Designing a minibinder against bacterial serine acetyltransferase

The chosen site on serine acetyltransferase posed a problem of covering a largely nonpolar surface. Aromatic and aliphatic side chains projected from its helices, while the polar groups, which can make a contact specific but are costly to bury unpaired, lay mostly around the edges. All structures and binding outcomes described here were computed, and none was measured.

Target sequence: MFENIKADIARLGDGKASWRALARGLLSQGFQAILVYRFFHWLHTLNIPAQPVRFLVERTIEITTGISIPAKCDIGKGLRIHHFGGVILHPTTRLGDNCTLYHHVTIGDRGGHGGAASIGNNVMIGAGAKIIGEITIGDGCKIGANAVVNCDMPPDSTATSPPIILKRRQE

Starting binder, 74 residues: FHHFIYAALFADDEDPLEYFRREERAAQRELERRARAGGPGLGQRFRERISDEKYESMSPPDRAFLMMFLAALN

The predicted pose of the binder on its target:
């Protein structure tokens, strides 16, 4: 638990955990949601029952931040969430070390079929991206804003949304 | 408690290992004391759900914090 949180704090600063970074993070909705996740995930891995307290705390953090990270998620150290709101992770999500998520990111299953994605290390997930299905996303991938990813991504790949269709308005 | 948070989150790789072991033992004694005084509470029962193998695999700050948390539940 503490090793992961230390790395999470380091992502908020200059790569090393500090009281300044912690203080700044505690005012940030992204870090607040990460802390709640880290604690209840840790209890989950230790087979310590946390209900009904977990339900109440998770509901409160979801309402106040718009970020839903279920305790069952398996997320590596150094998670960074930019902004807040509309972040929804499926409980079967796997996410490696040093990943970055923006607001309005969805990681979900395919309509109740199978599980959610397994995502490697050092992946950046842009605002509004949707990652759907039991797929594998390799290390170092970058997923552009509003991209929909529903197939495997090899390491160091980039996924983008389709180009716009630009038409001049007629007078 | 501030010293514990500092050691756990900001100490370098040459961490105060002996500090965490001391805090772990103090919390273990408190958990046992409370269990003797009023019988096994939630903290003792939750400790029993964790295998010794799992417990020993935890980092020193995680073990110390776990025991502090369980003692407070009791």
């Amino acid at each position: 638990m503490f090793e992961n949180i230390k790395a999470d704090i380091a992502r908020l600063g200059d790569g090393k955990a500090s009281w300044r970074a912690l203080a700044r993070g505690l005012l940030s909705q992204g870090f607040q949601a990460i802390l709640v996740y880290r604690f209840f995930h840790w209890l989950h891995t230790l087979n310590i029952p946390a209900q009904p307290v977990r339900f109440l705390v998770e509901r409160t953090i979801e309402i106040t931040t718009g970020i839903s990270i279920p305790a069952k998620c398996d997320i590596g150290k150094g998670l960074r969430i930019h902004h807040f709101g509309g972040v929804i992770l499926h409980p079967t999500t796997r996410l490696g070390d040093n990943c970055t998520l923006y607001h309005h990111v969805t990681i979900g299953d395919r309509g109740g079929h199978g599980g959610a994605a397994s995502i490697g290390n050092n992946v950046m997930i842009g605002a509004g991206a949707k990652i759907i299905g039991e797929i594998t996303i390799g290390d170092g991938c970058k997923i552009g804003a509003n991209a929909v990813v529903n197939c495997d991504m090899p390491p160091d790949s980039t996924a983008t949304s389709p180009p716009i269709i630009l038409k001049r308005r007629q007078e | 408690f501030h010293h514990f948070i500092y050691a756990a989150l900001f100490a370098d790789d040459e961490d105060p290992l002996e500090y965490f072991r001391r805090e772990e033992r103090a919390a273990q004694r408190e958990l046992e004391r409370r269990a003797r005084a009023g019988g096994p509470g939630l903290g003792q029962r939750f400790r029993e759900r964790i295998s010794d193998e799992k417990y020993e695999s935890m980092s020193p700050p995680d073990r110390a914090f776990l025991m502090m948390f369980l003692a407070a539940l009791n």

The starting binder laid helix 1 against target F2, I5, I9, W19 and L22. Helices 3 to 5 and their loops covered a stretch running from target M1 and F2, through F39 and W42, to L46, I48 and P49. Each variant was made from the incumbent, the best design up to that point, and compared with it. Mutations always refer to the binder.

1. L9Y with F10D gave a far poorer predicted binder. In helix 1, L9 had rested against target F2, I5 and I9, whereas tyrosine reached target K6, I9 and A17. Binder F10 had covered target A17, S18, W19 and L22, but aspartate held no lasting contact, and the backbone hydrogen bond from binder A11 to target K6 disappeared. A small, charged group probably suited this nonpolar patch badly, although the tyrosine may have shared the blame.

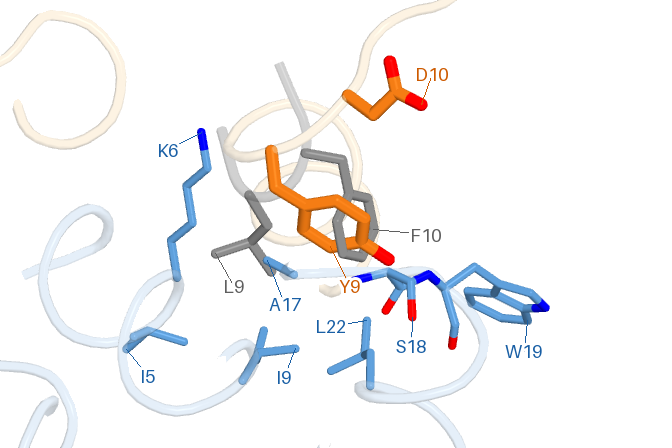
L9Y and F10D beside target I5, K6, I9, A17, S18, W19 and L22, with old side chains gray, new ones orange and target residues blue. These views use one predicted model apiece and draw its polar contacts as dashes; the description keeps to bonds found in a majority of the models.

2. The variant carrying F46Y and F69S was a poorer predicted binder. F46, in helix 3, had touched target I48 and P49, and tyrosine kept only P49. F69, in helix 5, had lain against target F39 and L43, which serine did not engage. Both mutations added a hydroxyl where the partners were hydrocarbon, and the lost packing apparently outweighed a new hydrogen bond between binder D62 and target W42.

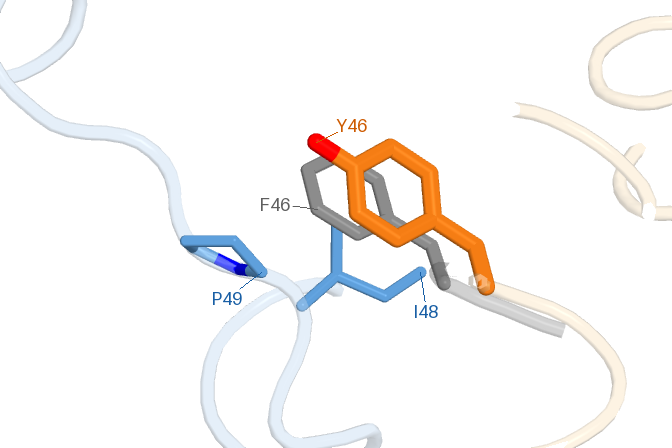
F46Y with target I48 and P49.

3. Combining F10N with Y55F made the predicted binder much poorer. Asparagine gave up the patch around target W19 and L22 and only grazed target K6. Position 55, in helix 4, stayed out of the interface with either ring, so position 10 was the likelier cause. Since a neutral amide fared like aspartate, charge alone seemed an insufficient explanation.

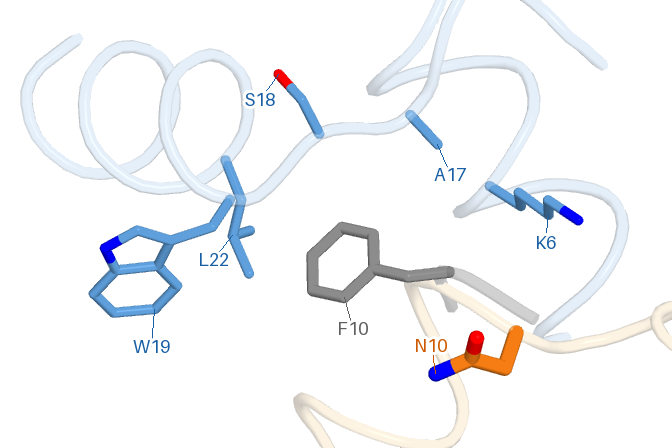
F10N with target K6, A17, S18, W19 and L22.

4. P61D and F65L together produced a far poorer predicted binder. In helix 5, P61 had brushed target F2, and F65 had contacted target M1, F2 and W42. The variant could not be placed reliably, so its contacts were unknown. Removing a ring from this aromatic cluster, or placing a charge beside it, could each have been responsible.

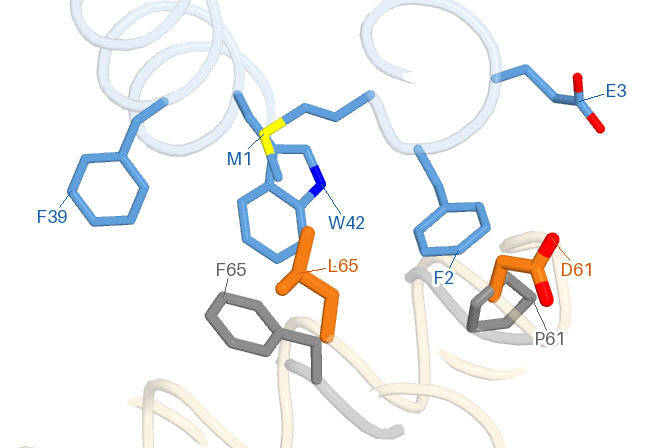
F65L and P61D with target M1, F2, E3, F39 and W42.

5. With F10Y, D62Y and L70I, the design became a much poorer predicted binder, and no dependable binding arrangement emerged. In helix 5, D62 had hydrogen-bonded to the backbone of target M1 and F2, an arrangement tyrosine was unlikely to reproduce, while L70 had only skimmed target I48. Position 10 kept its ring but gained a hydroxyl. The separate effects could not be resolved.

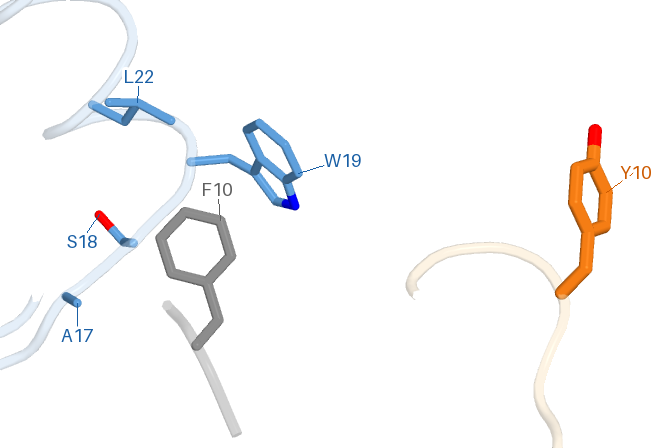
F10Y with target A17, S18, W19 and L22, the variant overlaid on the earlier design's pose.

6. A far poorer predicted binder also resulted from F10M with L70Y, again without a trustworthy model of the complex. Methionine preserved nonpolar character but lacked the flat face that F10 had offered near target W19. Tyrosine added bulk near target I48 and might have crowded it. The results at position 10 suggested a preference for phenylalanine, though none isolated it.

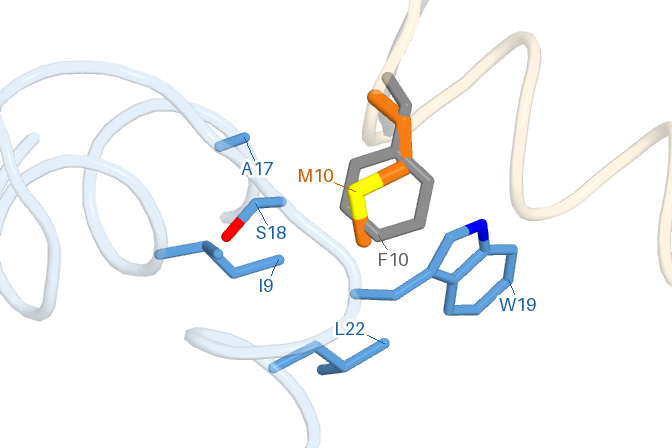
F10M with target I9, A17, S18, W19 and L22.

7. A8S, D12A and L66V yielded a poorer predicted binder. Serine still met target F2 from helix 1, and valine still met target W42 and L46 from helix 5. Alanine at loop position 12 removed the salt bridge to target K16. That loss may have contributed, as may valine's shorter reach and its branching near the backbone, which helices tend to disfavor.

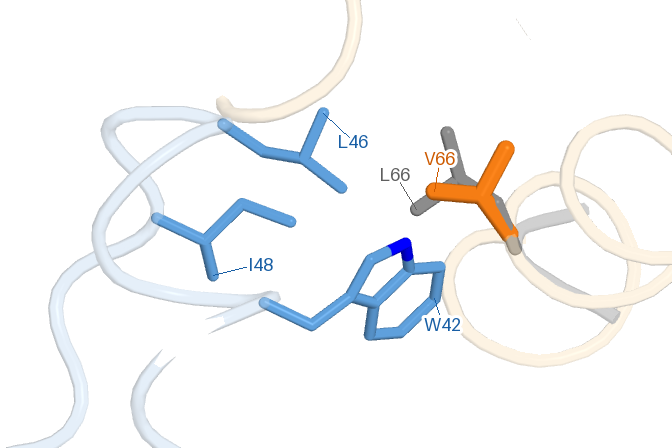
L66V with target W42, L46 and I48.

8. Y6R, R49L and K54R left the design about equally good as a predicted binder. Arginine at position 6, in helix 1, loosened the contact with target W19, while arginine at 54, in helix 4, retained target L46. R49, in helix 3, had hydrogen-bonded to target N47 and leaned against P49, but leucine touched both only lightly. Those hydrogen bonds therefore seemed dispensable, unless new contacts, such as binder I5 with target W19, compensated. The starting design remained the incumbent.

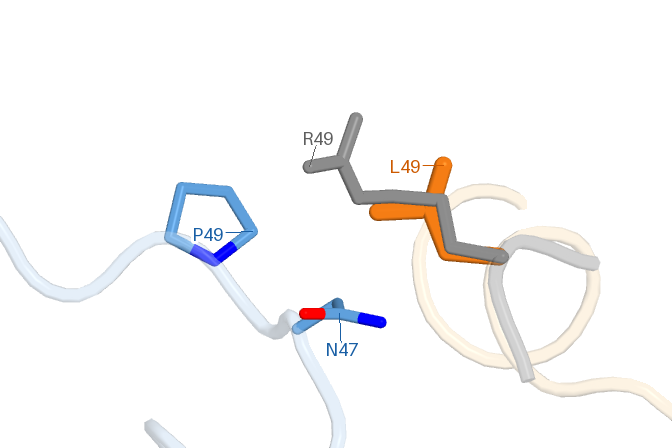
R49L with target N47 and P49.

9. The pair I50V and F69M gave a better predicted binder and became the incumbent. Valine, in the loop after helix 3, kept isoleucine's contacts with target L46 and I48. Methionine retained target F39 but not L43. Elsewhere, binder P61 settled against target F2, and binder Y6 drew back from target W19. These contacts did not clearly explain the gain, although slightly smaller, still nonpolar side chains may have fitted more easily. Unlike serine, methionine at 69 preserved some hydrophobic packing.

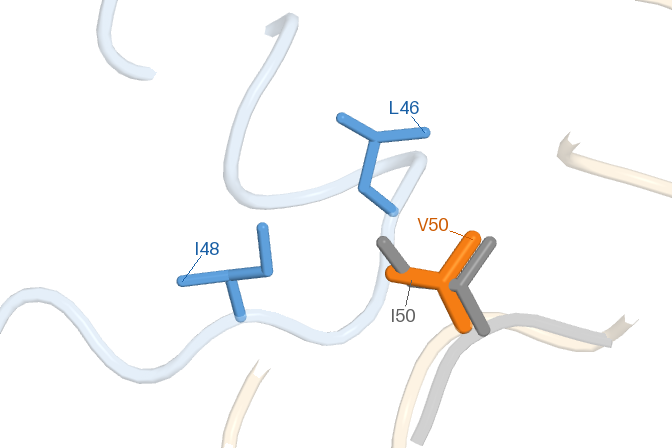
I50V with target L46 and I48.

10. Introducing L9K and D12F made a far poorer predicted binder. Lysine abandoned the contacts of L9 with target F2, I5, K6 and I9. The binder shifted, and F12, replacing an aspartate at the fringe, occupied target A17, S18, W19 and L22, the patch previously held by binder F10. Binder F4 and A8 also left target F2. The new ring may have competed for an occupied site while lysine weakened the neighboring anchor.

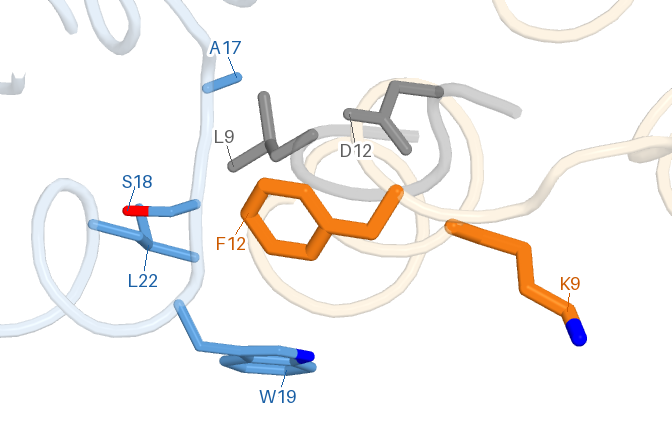
D12F and L9K with target A17, S18, W19 and L22, the old binder overlaid on the new pose.

11. The R49A and L66Q variant was a much poorer predicted binder, and its position on the target was uncertain. Alanine could not supply arginine's hydrogen bonds to target N47, and glutamine put a polar amide where leucine had met target W42 and L46. Because a variant without those hydrogen bonds had already been tolerated, L66Q was the stronger suspect, although alanine's small size could also have mattered.

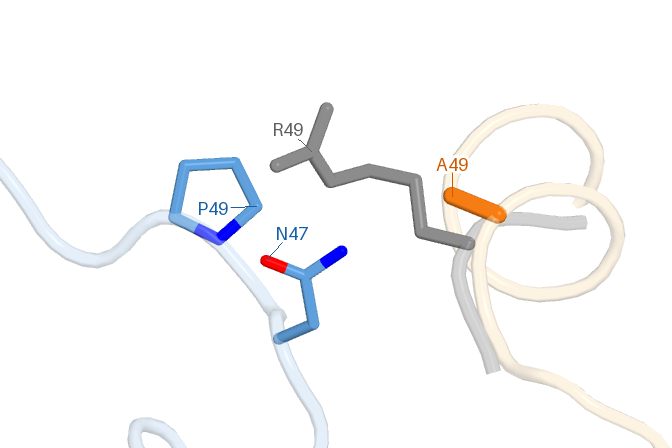
R49A with target N47 and P49, the variant overlaid on the earlier design's pose.

12. F1M, E48R and N74Q made a better predicted binder, which replaced the incumbent. Positions 1 and 74 lay at the chain ends and position 48 in helix 3, and none engaged the target persistently before or after. The contacts thus offered no explanation, though an indirect effect through the binder's fold or charge was possible.

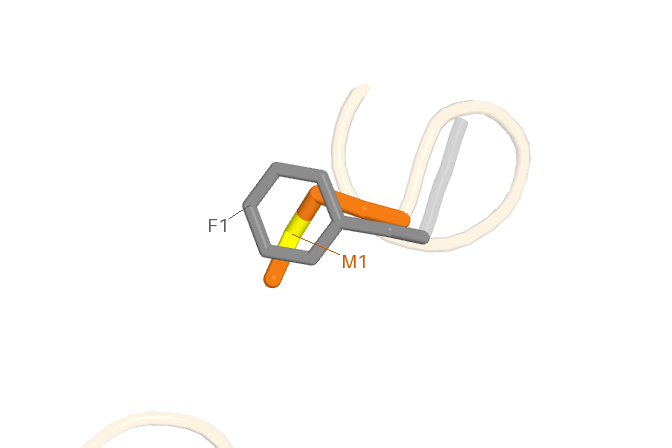
F1M, with no target residue near enough to be drawn.

13. A8F with R49M resulted in a poorer predicted binder. Phenylalanine extended the reach of position 8 from target F2 to I5 and K6, but binder L9 lost target F2, I5 and I9. The larger side chain appeared to displace a useful neighbor. Methionine kept target P49 while giving up the hydrogen bonds to N47, a loss not separable from the change in helix 1.

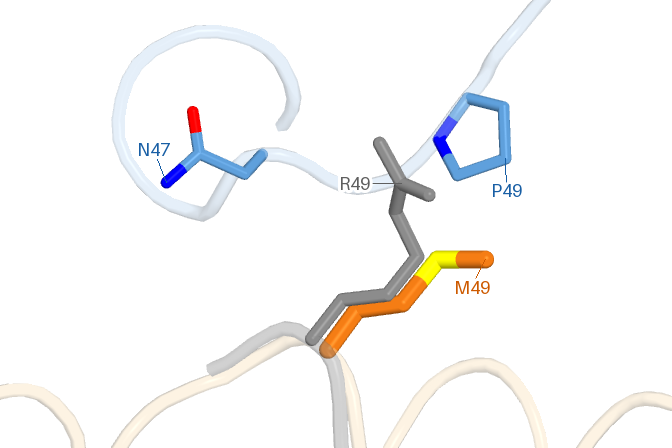
R49M with target N47 and P49.

14. The design with F4Y and L66I was likewise a poorer predicted binder. Tyrosine, in helix 1, still contacted target F2, and isoleucine added target I48 to W42 and L46. Binder D12 even regained its salt bridge to target K16, so the contacts did not account for the decline. Isoleucine shares valine's branching, and together with the glutamine result this hinted that position 66 preferred leucine's shape as well as its hydrophobicity.

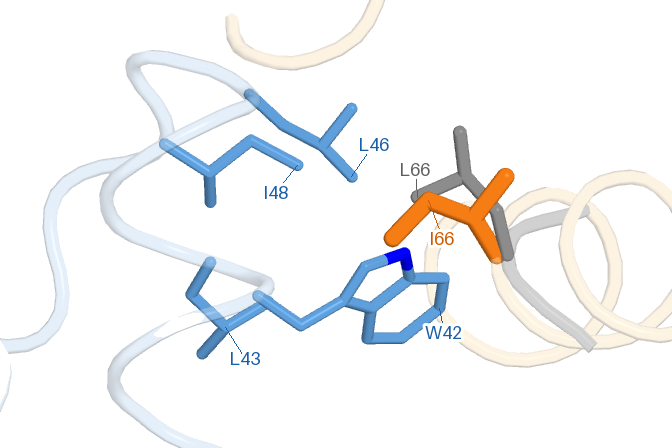
L66I with target W42, L43, L46 and I48.

15. Y6W, F46L and M58P gave a far poorer predicted binder, for which no convincing complex was found. Y6 had been marginal at target W19, but F46 had covered target I48 and P49, and M58, in the loop before helix 5, had covered target W42 and L46. Leucine removed a ring, while proline shortened a side chain and constrained the backbone. Either could have disrupted packing, and the bulkier tryptophan could not be excluded.

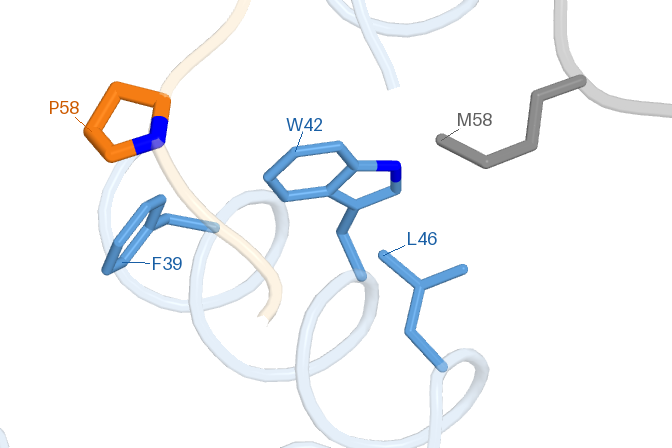
M58P with target F39, W42 and L46, the variant overlaid on the earlier design's pose.

16. After D12E and R36A, the design was neither a clearly better nor a clearly poorer predicted binder, and the incumbent was retained. D12 had no persistent partner in the incumbent, and the longer glutamate only approached the edges of target K6 and K16. Position 36, in helix 2, stayed clear of the target in both forms, consistent with the lack of change.

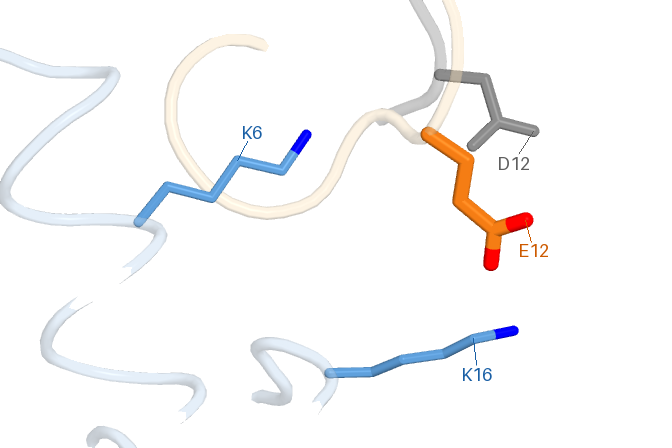
D12E with target K6 and K16.

The best design overall was variant 12, which carried F1M, E48R, I50V, F69M and N74Q. It was a better predicted binder than the starting design, and its interface was modelled with confidence.

Final binder: MHHFIYAALFADDEDPLEYFRREERAAQRELERRARAGGPGLGQRFRRRVSDEKYESMSPPDRAFLMMMLAALQ

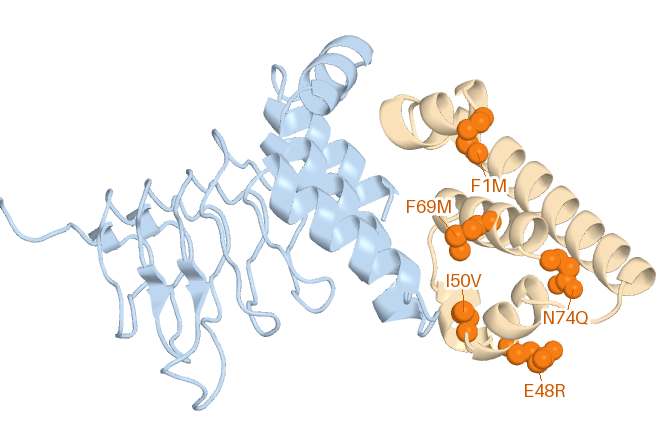
The final complex, with the target pale blue, the binder pale orange and side chains that differ from the start as orange spheres.

Because every variant combined mutations, preferences at single positions remained inferences. In helix 1, the predictions favored leucine at binder position 9 against target F2, I5 and I9, phenylalanine at 10 against target W19 and L22, and a small alanine at 8. Around target W42, they favored binder F65, L66 and M58, with D62 hydrogen-bonding to the target's N-terminal backbone. Binder F46 and V50 suited the surface formed by target L46, I48 and P49, and M69 suited target F39. Binder positions 6, 49 and 54 appeared more permissive. The predictions argued against polar or charged replacements at the nonpolar anchors, valine or isoleucine at 66, and new rings at 8 or 12 that could displace existing packing.